Biochemist: What are the target and the starting design?

Structural biologist: The target is a VOC family protein from Deinococcus, or possibly one domain of it: MHVQLQSIAISVEDLDRAIDWWHRIFGFQVVTRTHLEALGADVAIIQGLDFRLELIQVPHAQRFDALFAAPPAHLLAIGAKALVLETGDLSSLTRILEEHGVTFLWQELALEIGVATAIRDSEGNLINIFQKTASSRSNGLTCGTDAGDPE

The starting design is a 94-residue minibinder: GVKATVKFVKKKFGLSDEAAQELEDIATDLVNTVESDEYKKASVDDKVDAVAGIRKRLKKWLRKNGLNAFEVAVAIAKKGLTPLAPFIYNLGYN

Backbone model:
């Protein structure tokens, strides 16, 4: 049995804002956009970074502040936590993000496994962007070892 | 700043003057390191090396004082004081 990732769906407060943010920041393009009458929902599928996001706006959607608390307090609310991206040049990417005025949680903070820049998207979702050290780039079946060789 | 963060942590967790001073020294070293021009220009490997000793000192400090890294990081994050909160939080990946 072969399984592969097609898309991840997220609810958004403002569909146009989210489409624009992902286009401006990561070059995502709209694949489809439709209105689902039965649900009163507006849905866009966008494509970039070799994957798809399904953005869903429904009437009367609610924001649960605990899910968007400052890390690590956000971990106390059960739910999806972050989109995790990897790059070969975090320093250049962080500068580009700064020029676009994105919201940073931290910039180029060194961890045991590499360096991370954390941002929020237009909706407040956490995006964690890593550049691993040479030693932590190994793709063994082991991750999260005591030596800080995580995946 | 650092002094305000350490004062808050000292009060919340009932730390001695000595323990609070040790945390202040560690936090000051962290801030000075990650805000330096040398760090900003450093490679990923060199950035990780630059904070490795600070990470060890902070882990030992937490253990010496019987403190949970996650609980301390949550408390600091609610004050909005960075980069200490994310640095402590990420100790859990080791």
């Amino acid at each position: 049995m072969h399984v592969q990732l097609q898309s991840i769906a997220i609810s958004v407060e403002d569909l146009d804002r989210a489409i624009d943010w992902w286009h401006r920041i990561f070059g995502f393009q709209v694949v489809t956009r439709t209105h689902l009458e039965a649900l009163g929902a507006d849905v866009a599928i966008i494509q970039g970074l070799d994957f798809r996001l399904e953005l869903i706006q429904v009437p009367h959607a609610q924001r649960f502040d605990a899910l968007f608390a400052a890390p690590p307090a956000h971990l106390l609310a059960i739910g999806a936590k972050a989109l995790v991206l990897e790059t070969g040049d975090l320093s250049s990417l962080t500068r580009i993000l700064e020029e676009h005025g994105v919201t940073f949680l931290w910039q180029e903070l060194a961890l045991e496994i590499g360096v991370a820049t954390a941002i929020r998207d237009s909706e407040g979702n956490l995006i964690n962007i890593f550049q691993k050290t040479a030693s932590s780039r190994s793709n063994g079946l082991t991750c999260g070892t005591d030596a800080g060789d995580p995946e | 700043g650092v002094k305000a963060t350490v004062k808050f942590v000292k009060k919340k967790f009932g730390l001695s003057d000595e323990a609070a001073q040790e945390l202040e020294d560690i936090a000051t070293d962290l801030v000075n390191t990650v805000e330096s021009d040398e760090y900003k220009k450093a490679s990923v490997d060199d950035k990780v090396d630059a904070v490795a000793g600070i990470r060890k000192r902070l882990k030992k400090w937490l253990r010496k004082n019987g403190l949970n890294a996650f609980e301390v990081a949550v408390a600091i994050a609610k004050k909005g004081l960075t980069p200490l909160a994310p640095f402590i939080y990420n100790l859990g990946y080791n």

The structures are models, and every effect on binding comes from a computed assessment of the interface rather than an experiment.

Biochemist: How does it sit?

Structural biologist: Binder helices 3 and 4 lie against the target's strands and the loop around L111. Binder Y39 hydrogen-bonds to the backbone of target E108 and A110, and binder K47 forms a salt bridge with E108. Helix 5 covers target P72, A73, L75 and L76, while helix 6 reaches target P72, L75, W106, L109 and L111.

Biochemist: The first step makes the substitutions F70M/F87Y in the binder. What happens?

Structural biologist: The pair is predicted to be neutral. In helix 5, M70 keeps target P72 and L75 but loses L76. In helix 6, Y87 rests on target L109, which F87 only grazes. Small gains and losses may cancel, and the starting design remains the parent.

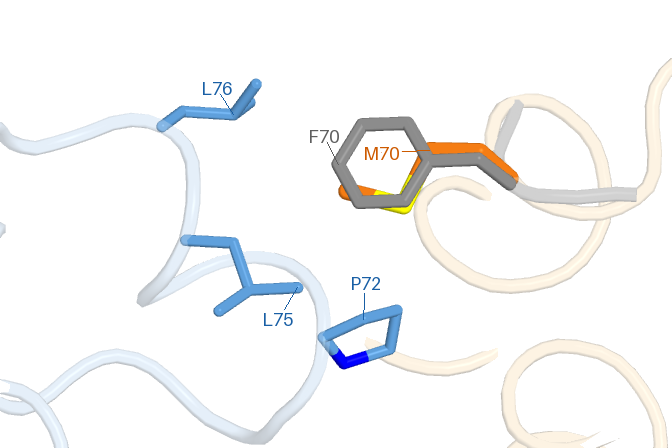
F70M near target P72, L75 and L76, with the old side chain gray, the new one orange and target residues blue. In every panel, a dashed line is a polar contact in that particular model; the description keeps to bonds found in a majority of the models.

Biochemist: What about V48K/A73L?

Structural biologist: That scores far below the parent. In helix 4, K48 gains a hydrogen bond to the target's E112 backbone but loses G114, while L73 meets target P72 just as alanine does. The whole binder shifts, suggesting that one or both longer side chains fit poorly.

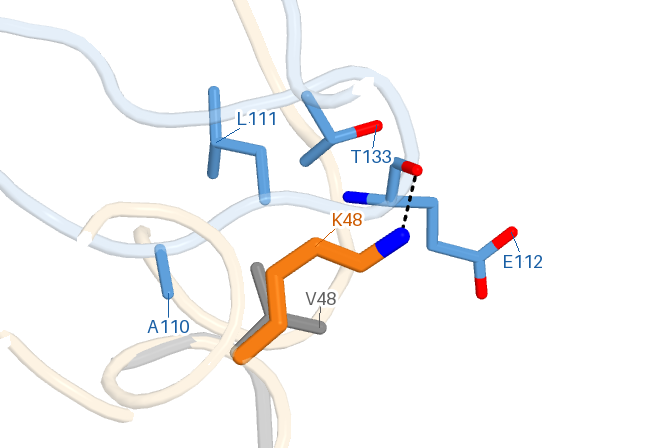
V48K near target A110, L111, E112 and T133, with the old binder laid onto the new pose.

Biochemist: And R55H/F70M?

Structural biologist: It scores level with the parent and is not kept. In helix 4, H55 still touches target L111 but gives up arginine's hydrogen bond to that backbone and its contact with E112. M70 again loses L76. Those interactions seem dispensable here.

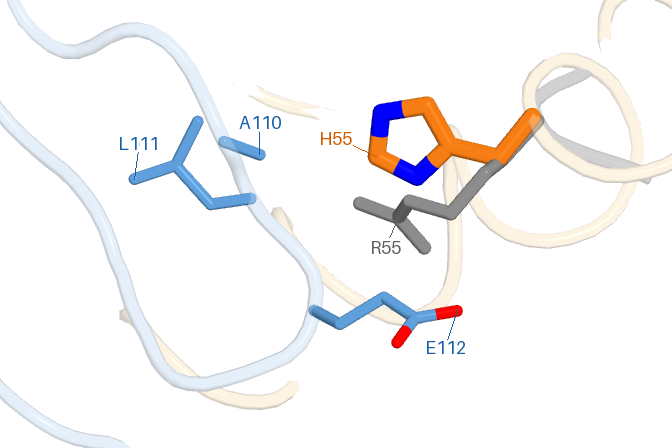
R55H near target A110, L111 and E112.

Biochemist: How does P86F/N90H fare, in helix 6?

Structural biologist: It is predicted to be beneficial and becomes the parent. Proline touches target W106 and L109, and phenylalanine extends that to L111. H90 lies against L111, as asparagine does. An aromatic ring plausibly covers this hydrophobic patch better, though the two substitutions share the credit.

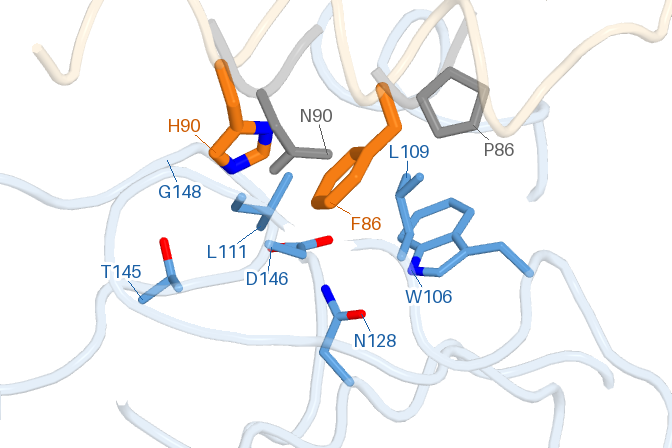
P86F/N90H near target W106, L109, L111 and T145.

Biochemist: What does V48W/R55K do?

Structural biologist: It gives a poorer predicted binder. K55 keeps the hydrogen bond to the target's L111 backbone and adds a salt bridge with E112. However, W48 leaves target E112 and G114, lying against T133 and S135, and binder Y39 and V51 lose their packing on A110. The bulky indole may disturb the fit.

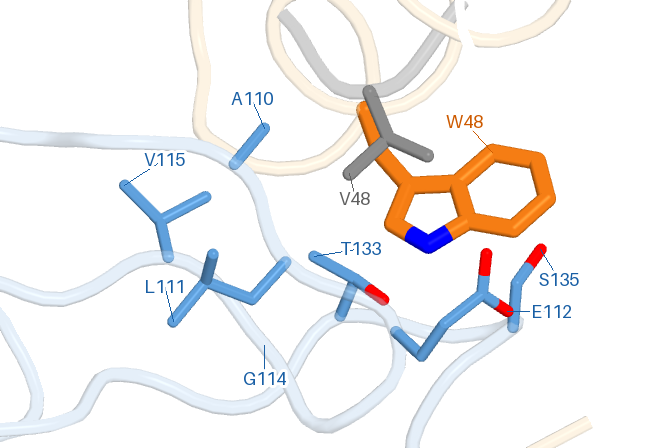
V48W near target E112, G114, T133 and S135.

Biochemist: And F86D/H90N?

Structural biologist: The pair is predicted to be deleterious. D86 still reaches target W106 and L109 but loses L111, while N90 keeps its L111 contact. Placing a carboxylate against hydrophobic side chains probably costs water contacts without supplying a polar partner.

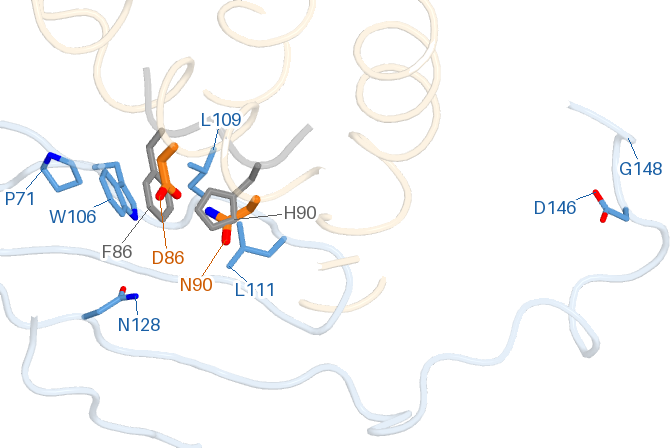
F86D/H90N near target W106, L109 and L111.

Biochemist: What comes of K78Q/F87Y?

Structural biologist: It is neutral in the predictions, so the parent stays. Neither residue at binder position 78 has a lasting target contact. Y87 extends phenylalanine's L109 contact to target A110 and L111 and hydrogen-bonds to the A110 backbone. Losses elsewhere, including binder D45's hydrogen bond to target A134, may offset that.

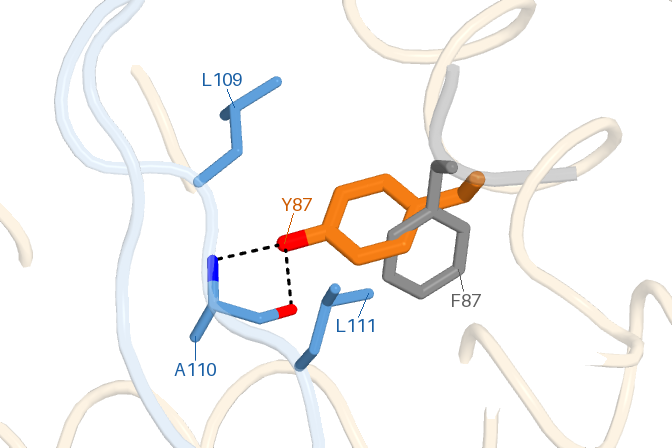
F87Y near target L109, A110 and L111.

Biochemist: And F87Y/Y89W?

Structural biologist: This scores above the parent, and both substitutions carry forward. Y87 makes the same contacts as in the previous step. At position 89, tyrosine touches target P72 and L75, whereas tryptophan also reaches P71, H74, W106 and D146, spanning the target's helix and strand. Since both earlier pairs containing F87Y are neutral, the broad indole is the likelier source of the gain, although it is not tried alone.

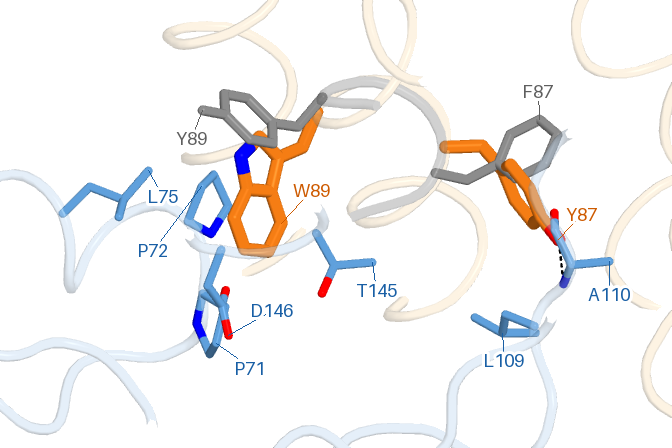
F87Y/Y89W near target P71, P72, L75, L109, A110 and D146.

Biochemist: Where does R55M/F86L land?

Structural biologist: Far below the new parent. M55 loses arginine's contact with target L111 and finds no steady replacement. L86 touches W106, L109 and L111 just as phenylalanine does, though a branched side chain may cover them less well than a flat ring. The contacts do not explain so large a drop.

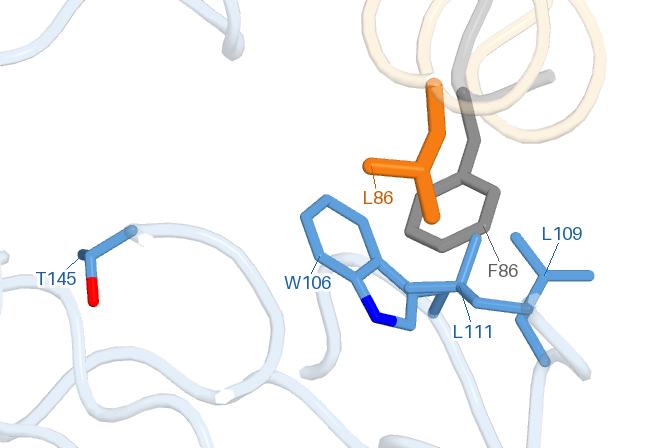
F86L near target W106, L109, L111 and T145.

Biochemist: How about K79E/W89F?

Structural biologist: The result is a poorer predicted binder. Position 79, in helix 5, makes no stable target contact with either charge. F89 keeps target P72 and L75 and picks up A147, but loses P71, H74, W106 and D146. The smaller ring's shorter reach is the likely cause, though the charge reversal could contribute.

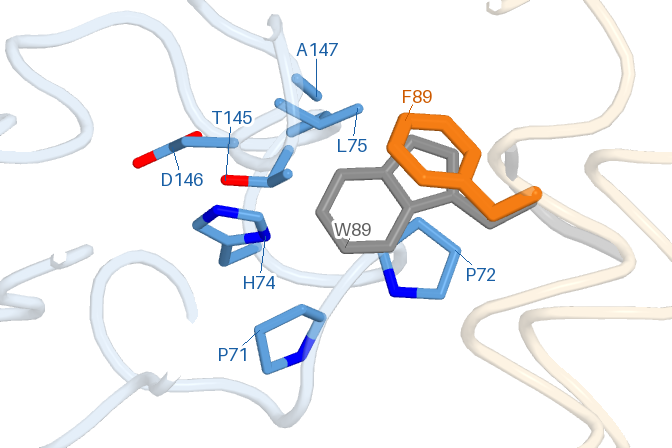
W89F near target P71, P72, H74, L75, D146 and A147.

Biochemist: What is the effect of Y39K/K47L, in helices 3 and 4?

Structural biologist: It is predicted to be strongly deleterious. K39 loses tyrosine's hydrogen bonds to the target's E108 and A110 backbone and makes no lasting contact. L47 keeps target V115 but cannot form the salt bridge with E108. These polar links probably anchor the binder along the strand, but their separate worth is unknown.

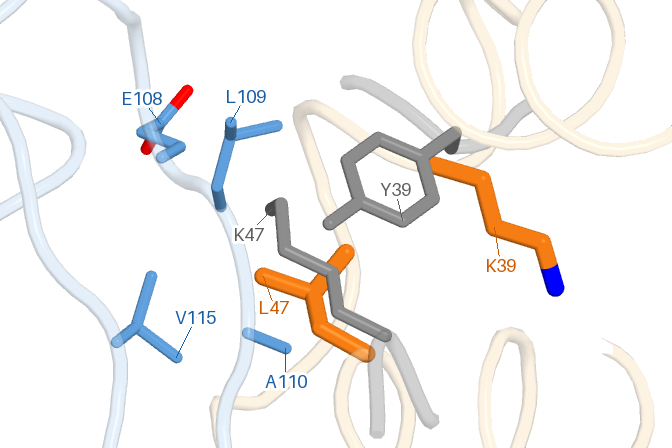
Y39K/K47L near target E108, L109, A110 and V115.

Biochemist: And V34I/Y87F?

Structural biologist: That scores below the parent. In helix 2, I34 rests on target L109 as valine does. F87 lacks the hydroxyl, loses the hydrogen bond to the A110 backbone and only brushes L109, A110 and L111. Tyrosine may therefore help in this parent despite the earlier neutral pairs, or isoleucine may fit less well.

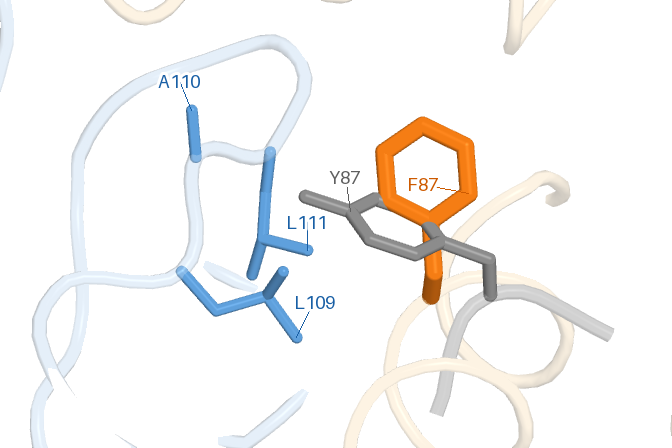
Y87F near target L109, A110 and L111.

Biochemist: What happens with V34S/F86Y?

Structural biologist: It is a much poorer predicted binder. The small, polar S34 nearly loses touch with target L109. Y86 keeps phenylalanine's contacts with W106, L109 and L111, but brings a hydroxyl to a hydrophobic patch. Either the lost packing or that hydroxyl could be responsible.

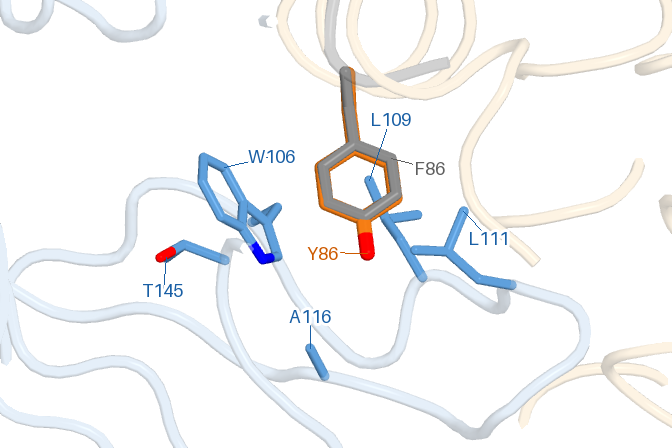
F86Y near target W106, L109, L111 and A116.

Biochemist: And F86Y/H90F?

Structural biologist: This also scores far below the parent. Here Y86 keeps only target W106. The parent's H90 touches target L111 and T145 and hydrogen-bonds to the T145 backbone, whereas F90, with no ring nitrogen, retains only L111. Binder Y87 loses its hydrogen bond too. Both pairs containing F86Y fall sharply, which casts suspicion on the hydroxyl without isolating it.

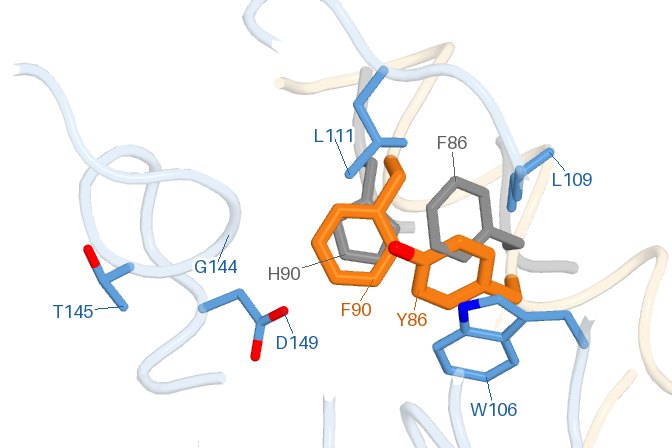
F86Y/H90F near target W106, L109, L111 and T145.

Biochemist: What about A73Y/V74Y, in helix 5?

Structural biologist: The pair is predicted to be highly deleterious. Y73 keeps target P72 and adds packing and a backbone hydrogen bond at P71, but Y74 loses valine's contact with target A73. Binder F70 also loses P72, L75 and L76. The large rings probably hold the two helices apart.

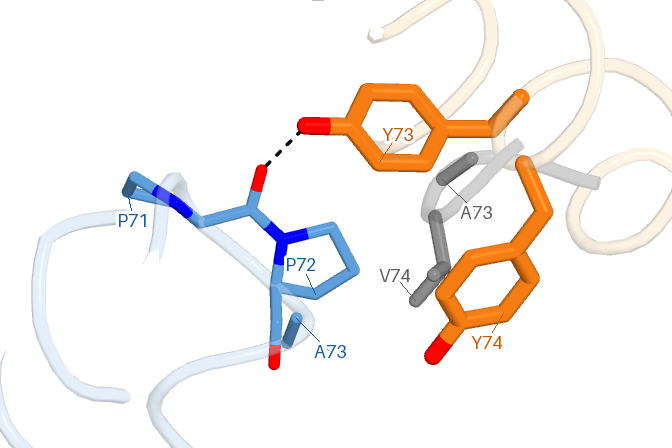
A73Y/V74Y near target P71, P72 and A73.

Biochemist: Which design is best overall?

Structural biologist: The one carrying P86F/F87Y/Y89W/N90H, all in helix 6. It scores far above the start, and its interface is predicted with confidence: GVKATVKFVKKKFGLSDEAAQELEDIATDLVNTVESDEYKKASVDDKVDAVAGIRKRLKKWLRKNGLNAFEVAVAIAKKGLTPLAFYIWHLGYN

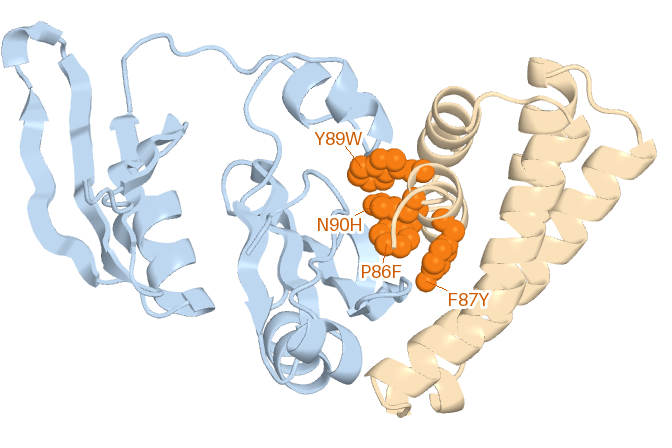
The final complex, with the target pale blue, the binder pale orange and side chains that differ from the start as orange spheres.

Biochemist: So what does this target want from a binder?

Structural biologist: The predictions favor an aromatic face on helix 6. That means phenylalanine at 86 against target W106, L109 and L111, and tryptophan at 89 spanning P71, P72, H74, L75 and W106. Tyrosine at 87 and histidine at 90 add hydrogen bonds to the target backbone at A110 and T145. They also favor keeping binder Y39 and K47 as polar partners for the E108 region, valine at 34 and 48, and compact residues at 73 and 74. Position 70 appears to accept phenylalanine or methionine.

Since every step changes a pair, the warnings are tentative. The predictions disfavor aspartate, leucine or tyrosine at 86, a smaller ring at 89, phenylalanine at 90, and long or bulky side chains at 48, 73 and 74, where a new contact can come at the expense of the surrounding fit.